A minibinder against a Txe/YoeB family toxin

The starting design is a 94-residue minibinder that lays its first two helices and the following loop against a Txe/YoeB family addiction module toxin from Longimicrobium sp. All structures here, and every shift toward tighter or weaker binding, are computed predictions that no experiment has checked.

Target sequence: MSSSGSIMTAAKRRADEPATSPAVPKEDRQAIVFSRFRQDLAWWIGSSPRTALRVMRLVEEIVRDPYFGTGKPEGLKHDKLGSWSRRITDSDRLIYLVQGASVYFLAARWHYERR

Starting binder sequence: SREAEFQTIARFAFEGLKRFAGTGGLSEEQKEILEELFVAGPEALDGYEFSEELEELLEELASRDPAEVSDEELQRFLRLFFAAHEREMRRRRQ

Modelled complex:
């Protein structure tokens, strides 16, 4: 019960960051995965496992920093909610939306309407 | 306009997913219907006919913060939206 050292638990610093002020550790955002994203990822696993791996690498980058990284992060112009995309291939995109400490992964095969 | 209506629908659909998808408040089919808005964009609504009640509600909601509407008002929006979806699905089966 005496986790006195835990009086500071609400904002524990990461081991990989400088201890000097004003460094405050940034935590990865929580990833919340919609069913379309799961279906798209399964499709890539069956059709192009290398592309599925790229999708997961983008997820790792996005939870660390949703606004910088590979795949040309950019806002979607047909969706004014503040959704973002990353390029998976020349024609396919990873679609996500950032809200607070969470990232919602919506799709990983953006050209769905062609089916 | 169709674009403005889509934006309002998408904002409140997303709030519905956040509040109700994990509690049994939306069926699996209903979750997929709402998620499609974000995959397909405005074209997901092609052919939909909105009731006068839904049109009026969308005008009211256009300036509101989705996080601040009551559960009851959000459920009313979802009911009206799903009714429009069901009307379009019936039309497509003809």

On binder helix 1, Gln7 hydrogen-bonds to the target backbone at His78 and Lys80, and Arg11 rests on target Leu81. Binder Phe14 sits among target Phe34, Leu97, Gln99 and Tyr104, while binder Leu17 also touches Phe34 and binder Lys18 hydrogen-bonds to Gln99. On helix 2, Glu35 hydrogen-bonds to the backbone of target Ser35, Glu36 forms a salt bridge with target Arg36, Phe38 covers target Leu81 and Leu106, and Val39 leans on target Arg36. Each round changes the parent sequence, meaning the best binder so far, and is compared with it.

Round 1, p.Phe6Met/p.Phe14Tyr, is predicted to impair binding. Binder Phe6 only grazes target His78, whereas Phe14 occupies the patch around target Phe34 and Leu97. An added hydroxyl may be awkward on that largely nonpolar surface, but the variant cannot be placed reliably enough to tell. The parent sequence stays.

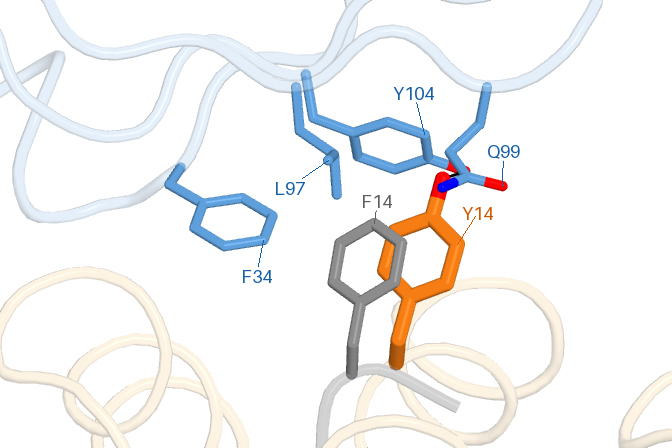
The p.Phe14Tyr change beside target Phe34, Leu97, Gln99 and Tyr104, with the old side chain gray, the new one orange and target residues blue. Throughout, dashed lines are the polar contacts of just the one model drawn; the discussion ignores those that don't recur across predictions.

Round 2, p.Phe14Met/p.Gly41Tyr, is predicted to improve binding and becomes the parent sequence. Met14 keeps only target Tyr104 from the old patch, but Tyr41 reaches target Asp79 and Leu81, where glycine offered no side chain. Binder Val39 picks up target Leu106, while binder Gln7 and Arg11 lose contacts. The new loop packing may outweigh the losses on helix 1, although neither change is tested alone.

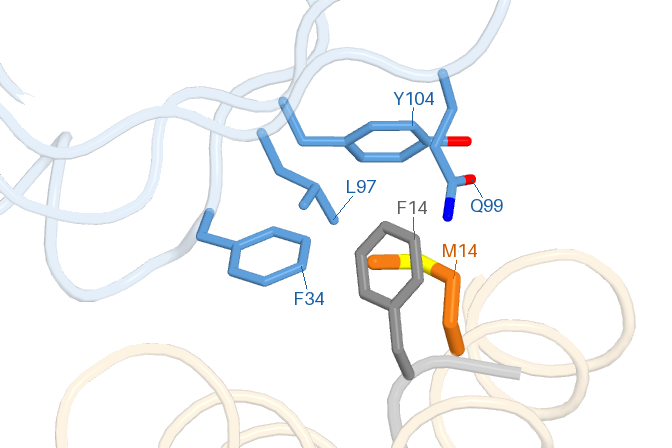
The p.Phe14Met change with target Phe34, Leu97, Gln99 and Tyr104.

In round 3, p.Arg11Leu/p.Gln30Glu gives a predicted loss and is set aside. Leu11 settles against target Lys80 and Leu81, where arginine had no lasting contact, and binder position 30 stays off the interface. Elsewhere, binder Lys18 loses its hydrogen bond to target Gln99 and binder Val39 leaves target Leu106, which may offset the added packing.

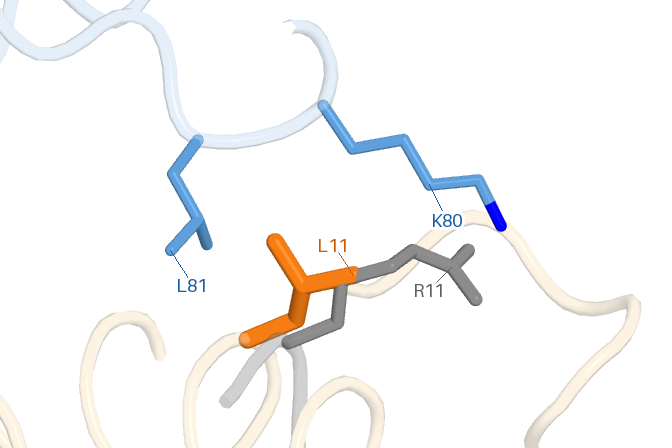
The p.Arg11Leu change next to target Lys80 and Leu81.

Round 4, p.Glu35His/p.Glu36Ile, is predicted to destabilize the complex greatly. In the parent sequence, these glutamates hold the backbone of target Ser35 and the charge of target Arg36. No dependable binding mode emerges for the variant, plausibly because both negative charges are gone.

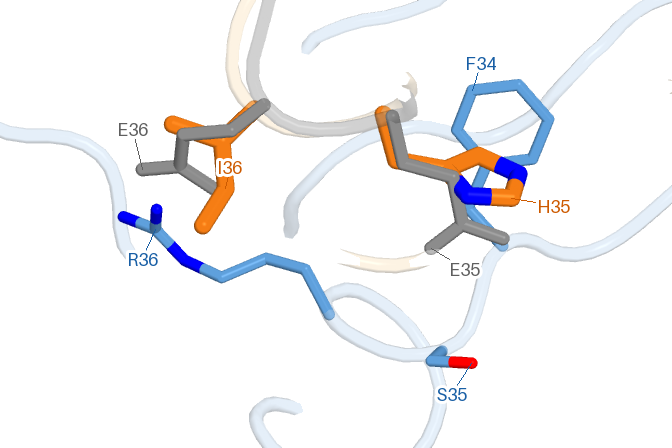
The p.Glu35His/p.Glu36Ile variant overlaid on the parent's pose, with target Phe34, Ser35 and Arg36.

With p.Glu3Ala/p.Glu35Phe in round 5, the design is predicted to bind far more weakly. Alanine cannot keep the salt bridge from binder Glu3 to target Lys80, and a phenyl ring cannot replace the hydrogen bond to target Ser35. Either could matter, and the variant's placement is uncertain.

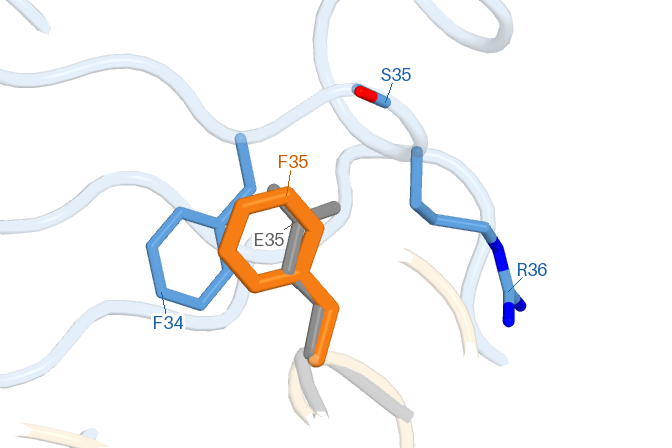
The p.Glu35Phe change overlaid on the parent's pose, near target Phe34, Ser35 and Arg36.

Round 6 makes p.Glu3Asp/p.Met14Val, a large predicted loss. Aspartate keeps the charge but has less reach toward target Lys80. Valine is shorter than the methionine that touches target Tyr104, and its branching near the backbone suits a helix less well. These explanations are inferred from the parent sequence, since the variant has no trustworthy pose.

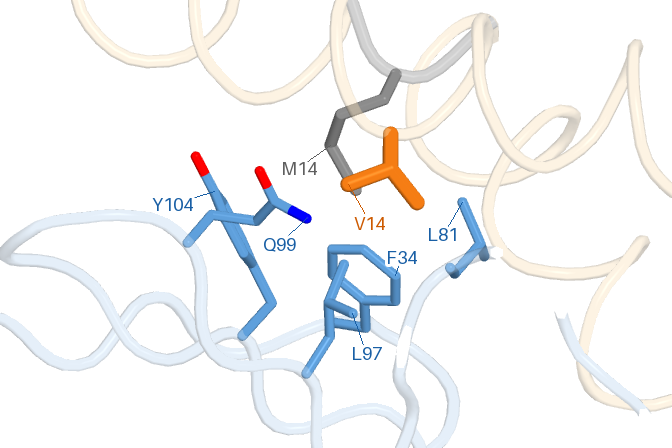
The p.Met14Val change among target Phe34, Leu81, Leu97, Gln99 and Tyr104.

In round 7, p.Lys18Phe/p.Glu35Ala is predicted to impair binding severely. The old side chains hydrogen-bond to target Gln99 and the backbone of target Ser35, respectively, and neither replacement has a polar group to do so. That may be why the model cannot position this binder with confidence.

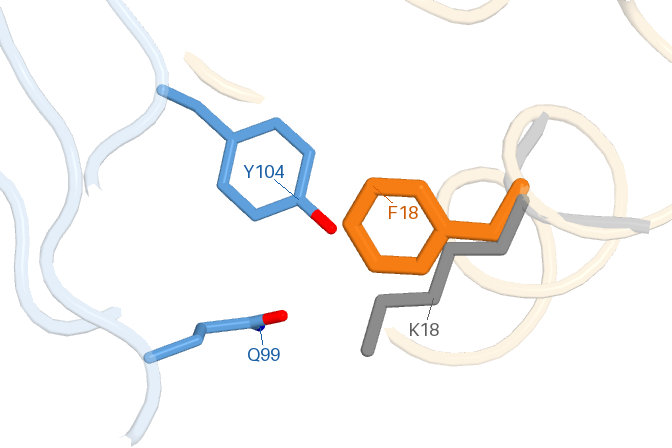
The p.Lys18Phe change overlaid on the parent's pose, with target Gln99 and Tyr104.

The round 8 variant, p.Glu35Lys/p.Glu36Asp, is predicted to bind much more weakly. Lysine puts a positively charged donor where an acceptor met the backbone of target Ser35, and aspartate shortens the partner of target Arg36. Repulsion from that arginine is possible, though the new contacts remain unresolved.

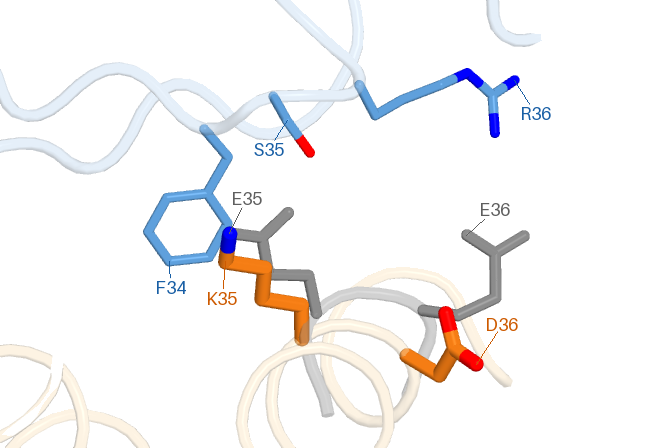
The p.Glu35Lys/p.Glu36Asp changes beside target Phe34, Ser35 and Arg36.

Round 9, p.Glu35Gln/p.Val39Glu, brings a large predicted loss. Glutamine retains the shape of binder Glu35 without its charge. Binder Val39 nestles against target Arg36, Leu106 and Trp110, a partly greasy site where a carboxylate could be costly to bury. With no reliable pose, the effects cannot be separated.

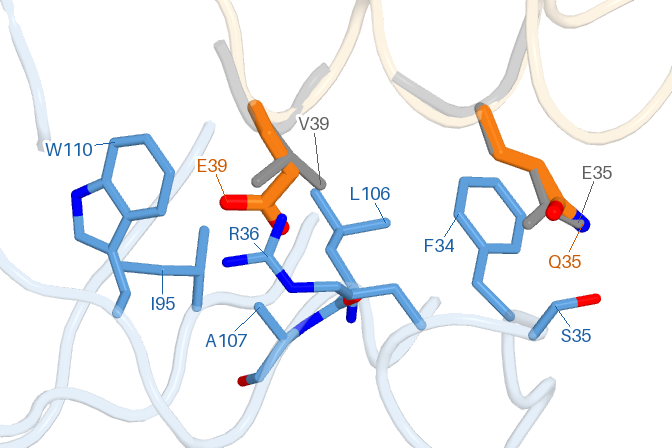
The p.Glu35Gln/p.Val39Glu variant overlaid on the parent's pose, with target residues including Phe34, Ser35, Arg36, Leu106 and Trp110.

In round 10, p.Glu35Thr/p.Glu36Asp is predicted to destabilize the complex, so the parent sequence from round 2 still stands. The binder shifts, bringing Thr35 onto target Leu106 and Asp36 onto target Trp110. The hydrogen bond to target Ser35 and the salt bridge to target Arg36 disappear, and new packing by binder Met14 and Val39 apparently fails to compensate.

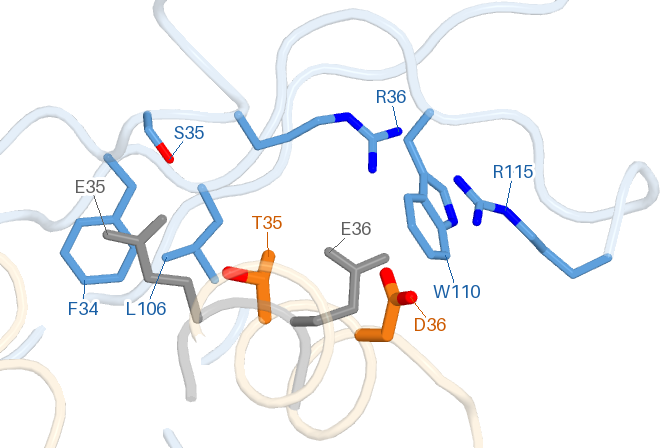
The p.Glu35Thr/p.Glu36Asp changes with target Phe34, Ser35, Arg36, Leu106, Trp110 and Arg115.

The round 11 variant, p.Ala10Gln/p.Phe38Met, is predicted to bind more tightly and is carried forward. Gln10 only brushes target Asp79 and Leu81, where alanine rested on Leu81, and Met38 keeps the ring's partners, target Phe34, Leu81 and Leu106. Binder Met14 gains target Phe34 and Leu97, and the backbone of binder Val39 hydrogen-bonds to target Trp110, although binder Tyr41 leaves its earlier partners. A flexible methionine may let the helices seat better, but the gain belongs to the pair.

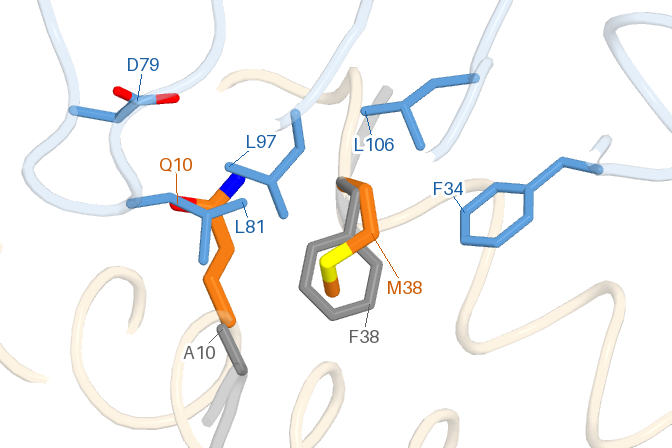
The p.Ala10Gln/p.Phe38Met changes with target Phe34, Asp79, Leu81, Leu97 and Leu106.

Round 12, p.Lys18Arg/p.Ala40Leu, is predicted to impair binding. Arginine preserves the charge but gives up the hydrogen bond to target Gln99 and merely skims target Tyr104. Binder position 40 makes no persistent contact either way, yet its neighbors Val39 and Tyr41 lose their hydrogen bond and packing, respectively, with target Trp110, suggesting a disturbed loop.

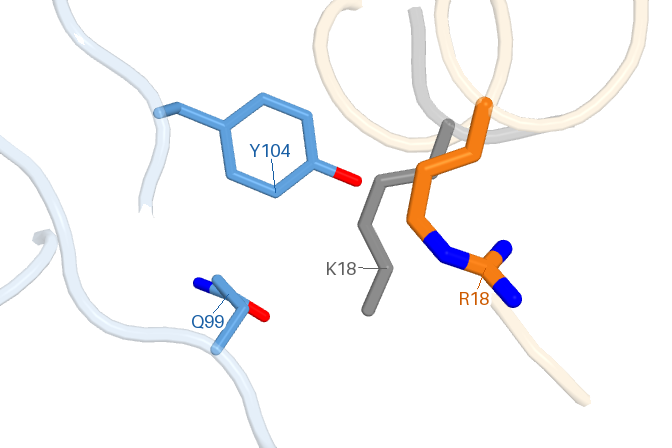
The p.Lys18Arg change near target Gln99 and Tyr104.

For p.Gln10Arg/p.Met14Thr in round 13, the predicted loss is large. Binder Gln10 is peripheral, but Met14 now spans target Phe34, Leu81, Leu97 and Tyr104. A short, polar threonine probably cannot cover that patch, though the variant yields no convincing pose to check.

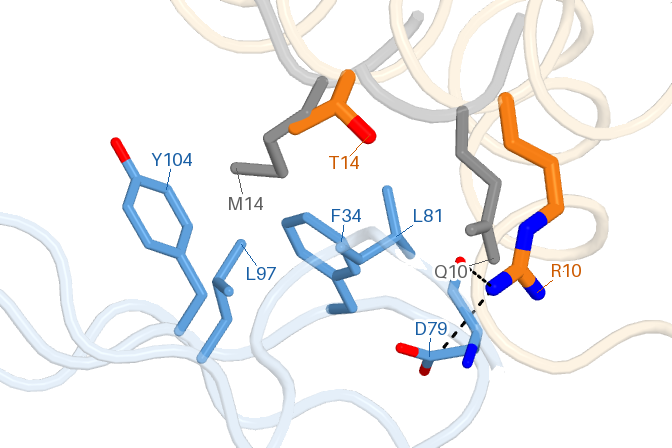
The p.Gln10Arg/p.Met14Thr changes with target Phe34, Asp79, Leu81, Leu97 and Tyr104.

Round 14, p.Glu35Arg/p.Glu43Asp, is predicted to destabilize the complex sharply. Binder Glu43 has no stable partner in the parent sequence, so suspicion falls on the loss of Glu35, which lies on target Phe34 and bonds to target Ser35. Where the arginine would sit is uncertain, as is the whole pose.

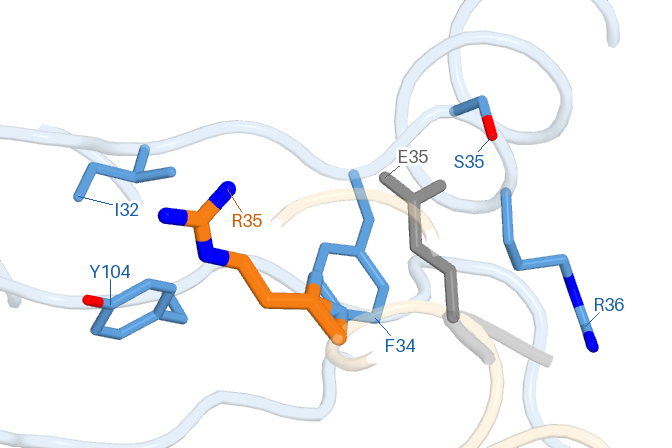
The p.Glu35Arg change with target Ile32, Phe34, Ser35, Arg36 and Tyr104.

In round 15, p.Glu3Lys/p.Gln10Glu is predicted to bind far more weakly. Binder position 3 loses only a glancing contact with target His78, and Glu10 actually packs against target Leu81. These local differences do not explain the size of the loss. Farther away, binder Met14 parts from target Phe34, Met38 from target Leu81, and Val39 from its hydrogen bond with target Trp110.

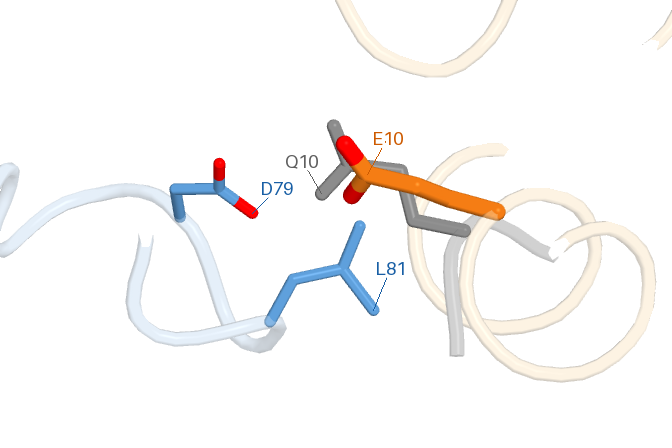
The p.Gln10Glu change beside target Asp79 and Leu81.

Round 16, p.Met38Tyr/p.Pro42Gln, is predicted to impair binding greatly, leaving the round 11 parent sequence in place. Tyr38 retains target Phe34 and Leu106 but not Leu81, and binder position 42 stays free of the target. Despite some new contacts elsewhere, binder Met14 again loses target Phe34 and the hydrogen bond to target Trp110 breaks. A rigid, hydroxyl-bearing ring may fit here less well than methionine.

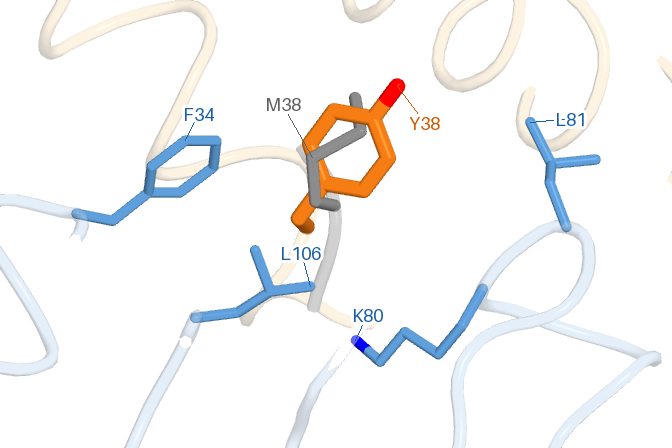
The p.Met38Tyr change with target Phe34, Lys80, Leu81 and Leu106.

Round 17, p.Arg11Leu/p.Leu17Ile, is predicted to stabilize the complex greatly and becomes the parent sequence. Leu11 lies against target Lys80 and Leu81, where arginine scarcely reached Leu81, and Ile17 keeps target Phe34. Binder Lys18 adds packing on target Gln99, binder Glu32 meets target Ser35, and binder Tyr41 hydrogen-bonds to the backbone of target Glu113. The same leucine accompanies a predicted loss in round 3, so the partner change or the surrounding sequence seems to matter.

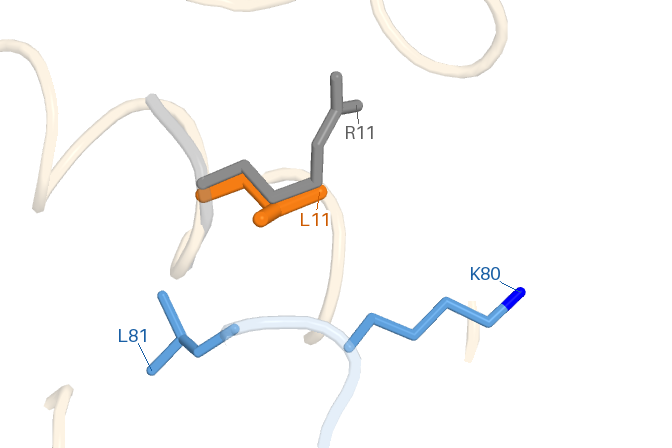
The p.Arg11Leu change with target Lys80 and Leu81.

Round 18, p.Lys18Glu/p.Tyr41Trp, gives a large predicted loss and is not kept. Glu18 still hydrogen-bonds to target Gln99 and adds contact with target Tyr104. Trp41 stays on target Trp110 and reaches target Tyr112 and Arg114, but loses the bond to the backbone of target Glu113. The missing tyrosine hydroxyl may be responsible, as may the charge reversal at binder position 18.

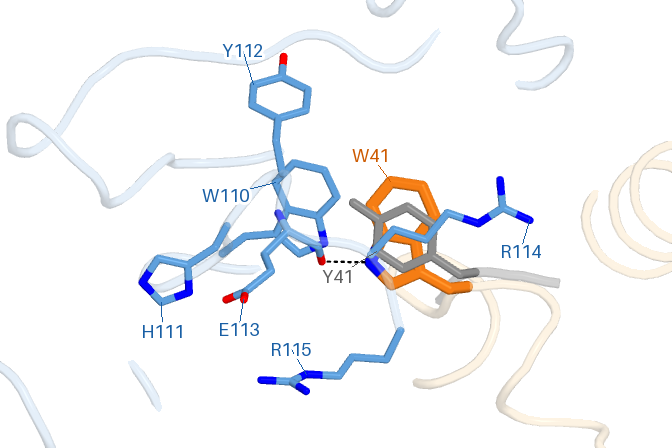
The p.Tyr41Trp change along target Trp110, His111, Tyr112, Glu113, Arg114 and Arg115.

The best design overall comes from round 17 and is predicted to bind far more tightly than the start, with a confidently modelled interface. It carries p.Ala10Gln/p.Arg11Leu/p.Phe14Met/p.Leu17Ile/p.Phe38Met/p.Gly41Tyr.

Final binder sequence: SREAEFQTIQLFAMEGIKRFAGTGGLSEEQKEILEELMVAYPEALDGYEFSEELEELLEELASRDPAEVSDEELQRFLRLFFAAHEREMRRRRQ

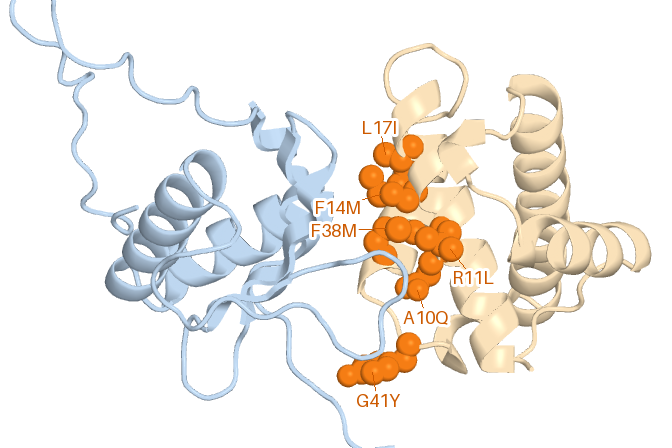
The whole final complex, with the target pale blue, the binder pale orange and side chains that differ from the start as orange spheres.

Because changes always come in pairs, preferences at single positions are inferences. The predictions favor nonpolar cover for the target surface formed by Phe34, Leu81, Leu97, Tyr104 and Leu106. The binder supplies it with flexible methionines at 14 and 38, flanked by Leu11, Ile17 and Val39. Designs with valine or threonine at 14, tyrosine at 14 or 38, or glutamate at 39 all fare worse.

Around that core, the predictions favor specific polar partners: binder Glu35 for the backbone of target Ser35, Glu36 for target Arg36, Lys18 for target Gln99, and Tyr41 for target Trp110 and the backbone of target Glu113. They also favor a seating that keeps the backbone of binder Val39 hydrogen-bonded to target Trp110. Even charge-preserving swaps at binder positions 18 and 36 appear only in predicted losses. The clearest thing to avoid is replacing binder Glu35, since every variant without it is predicted to bind more weakly.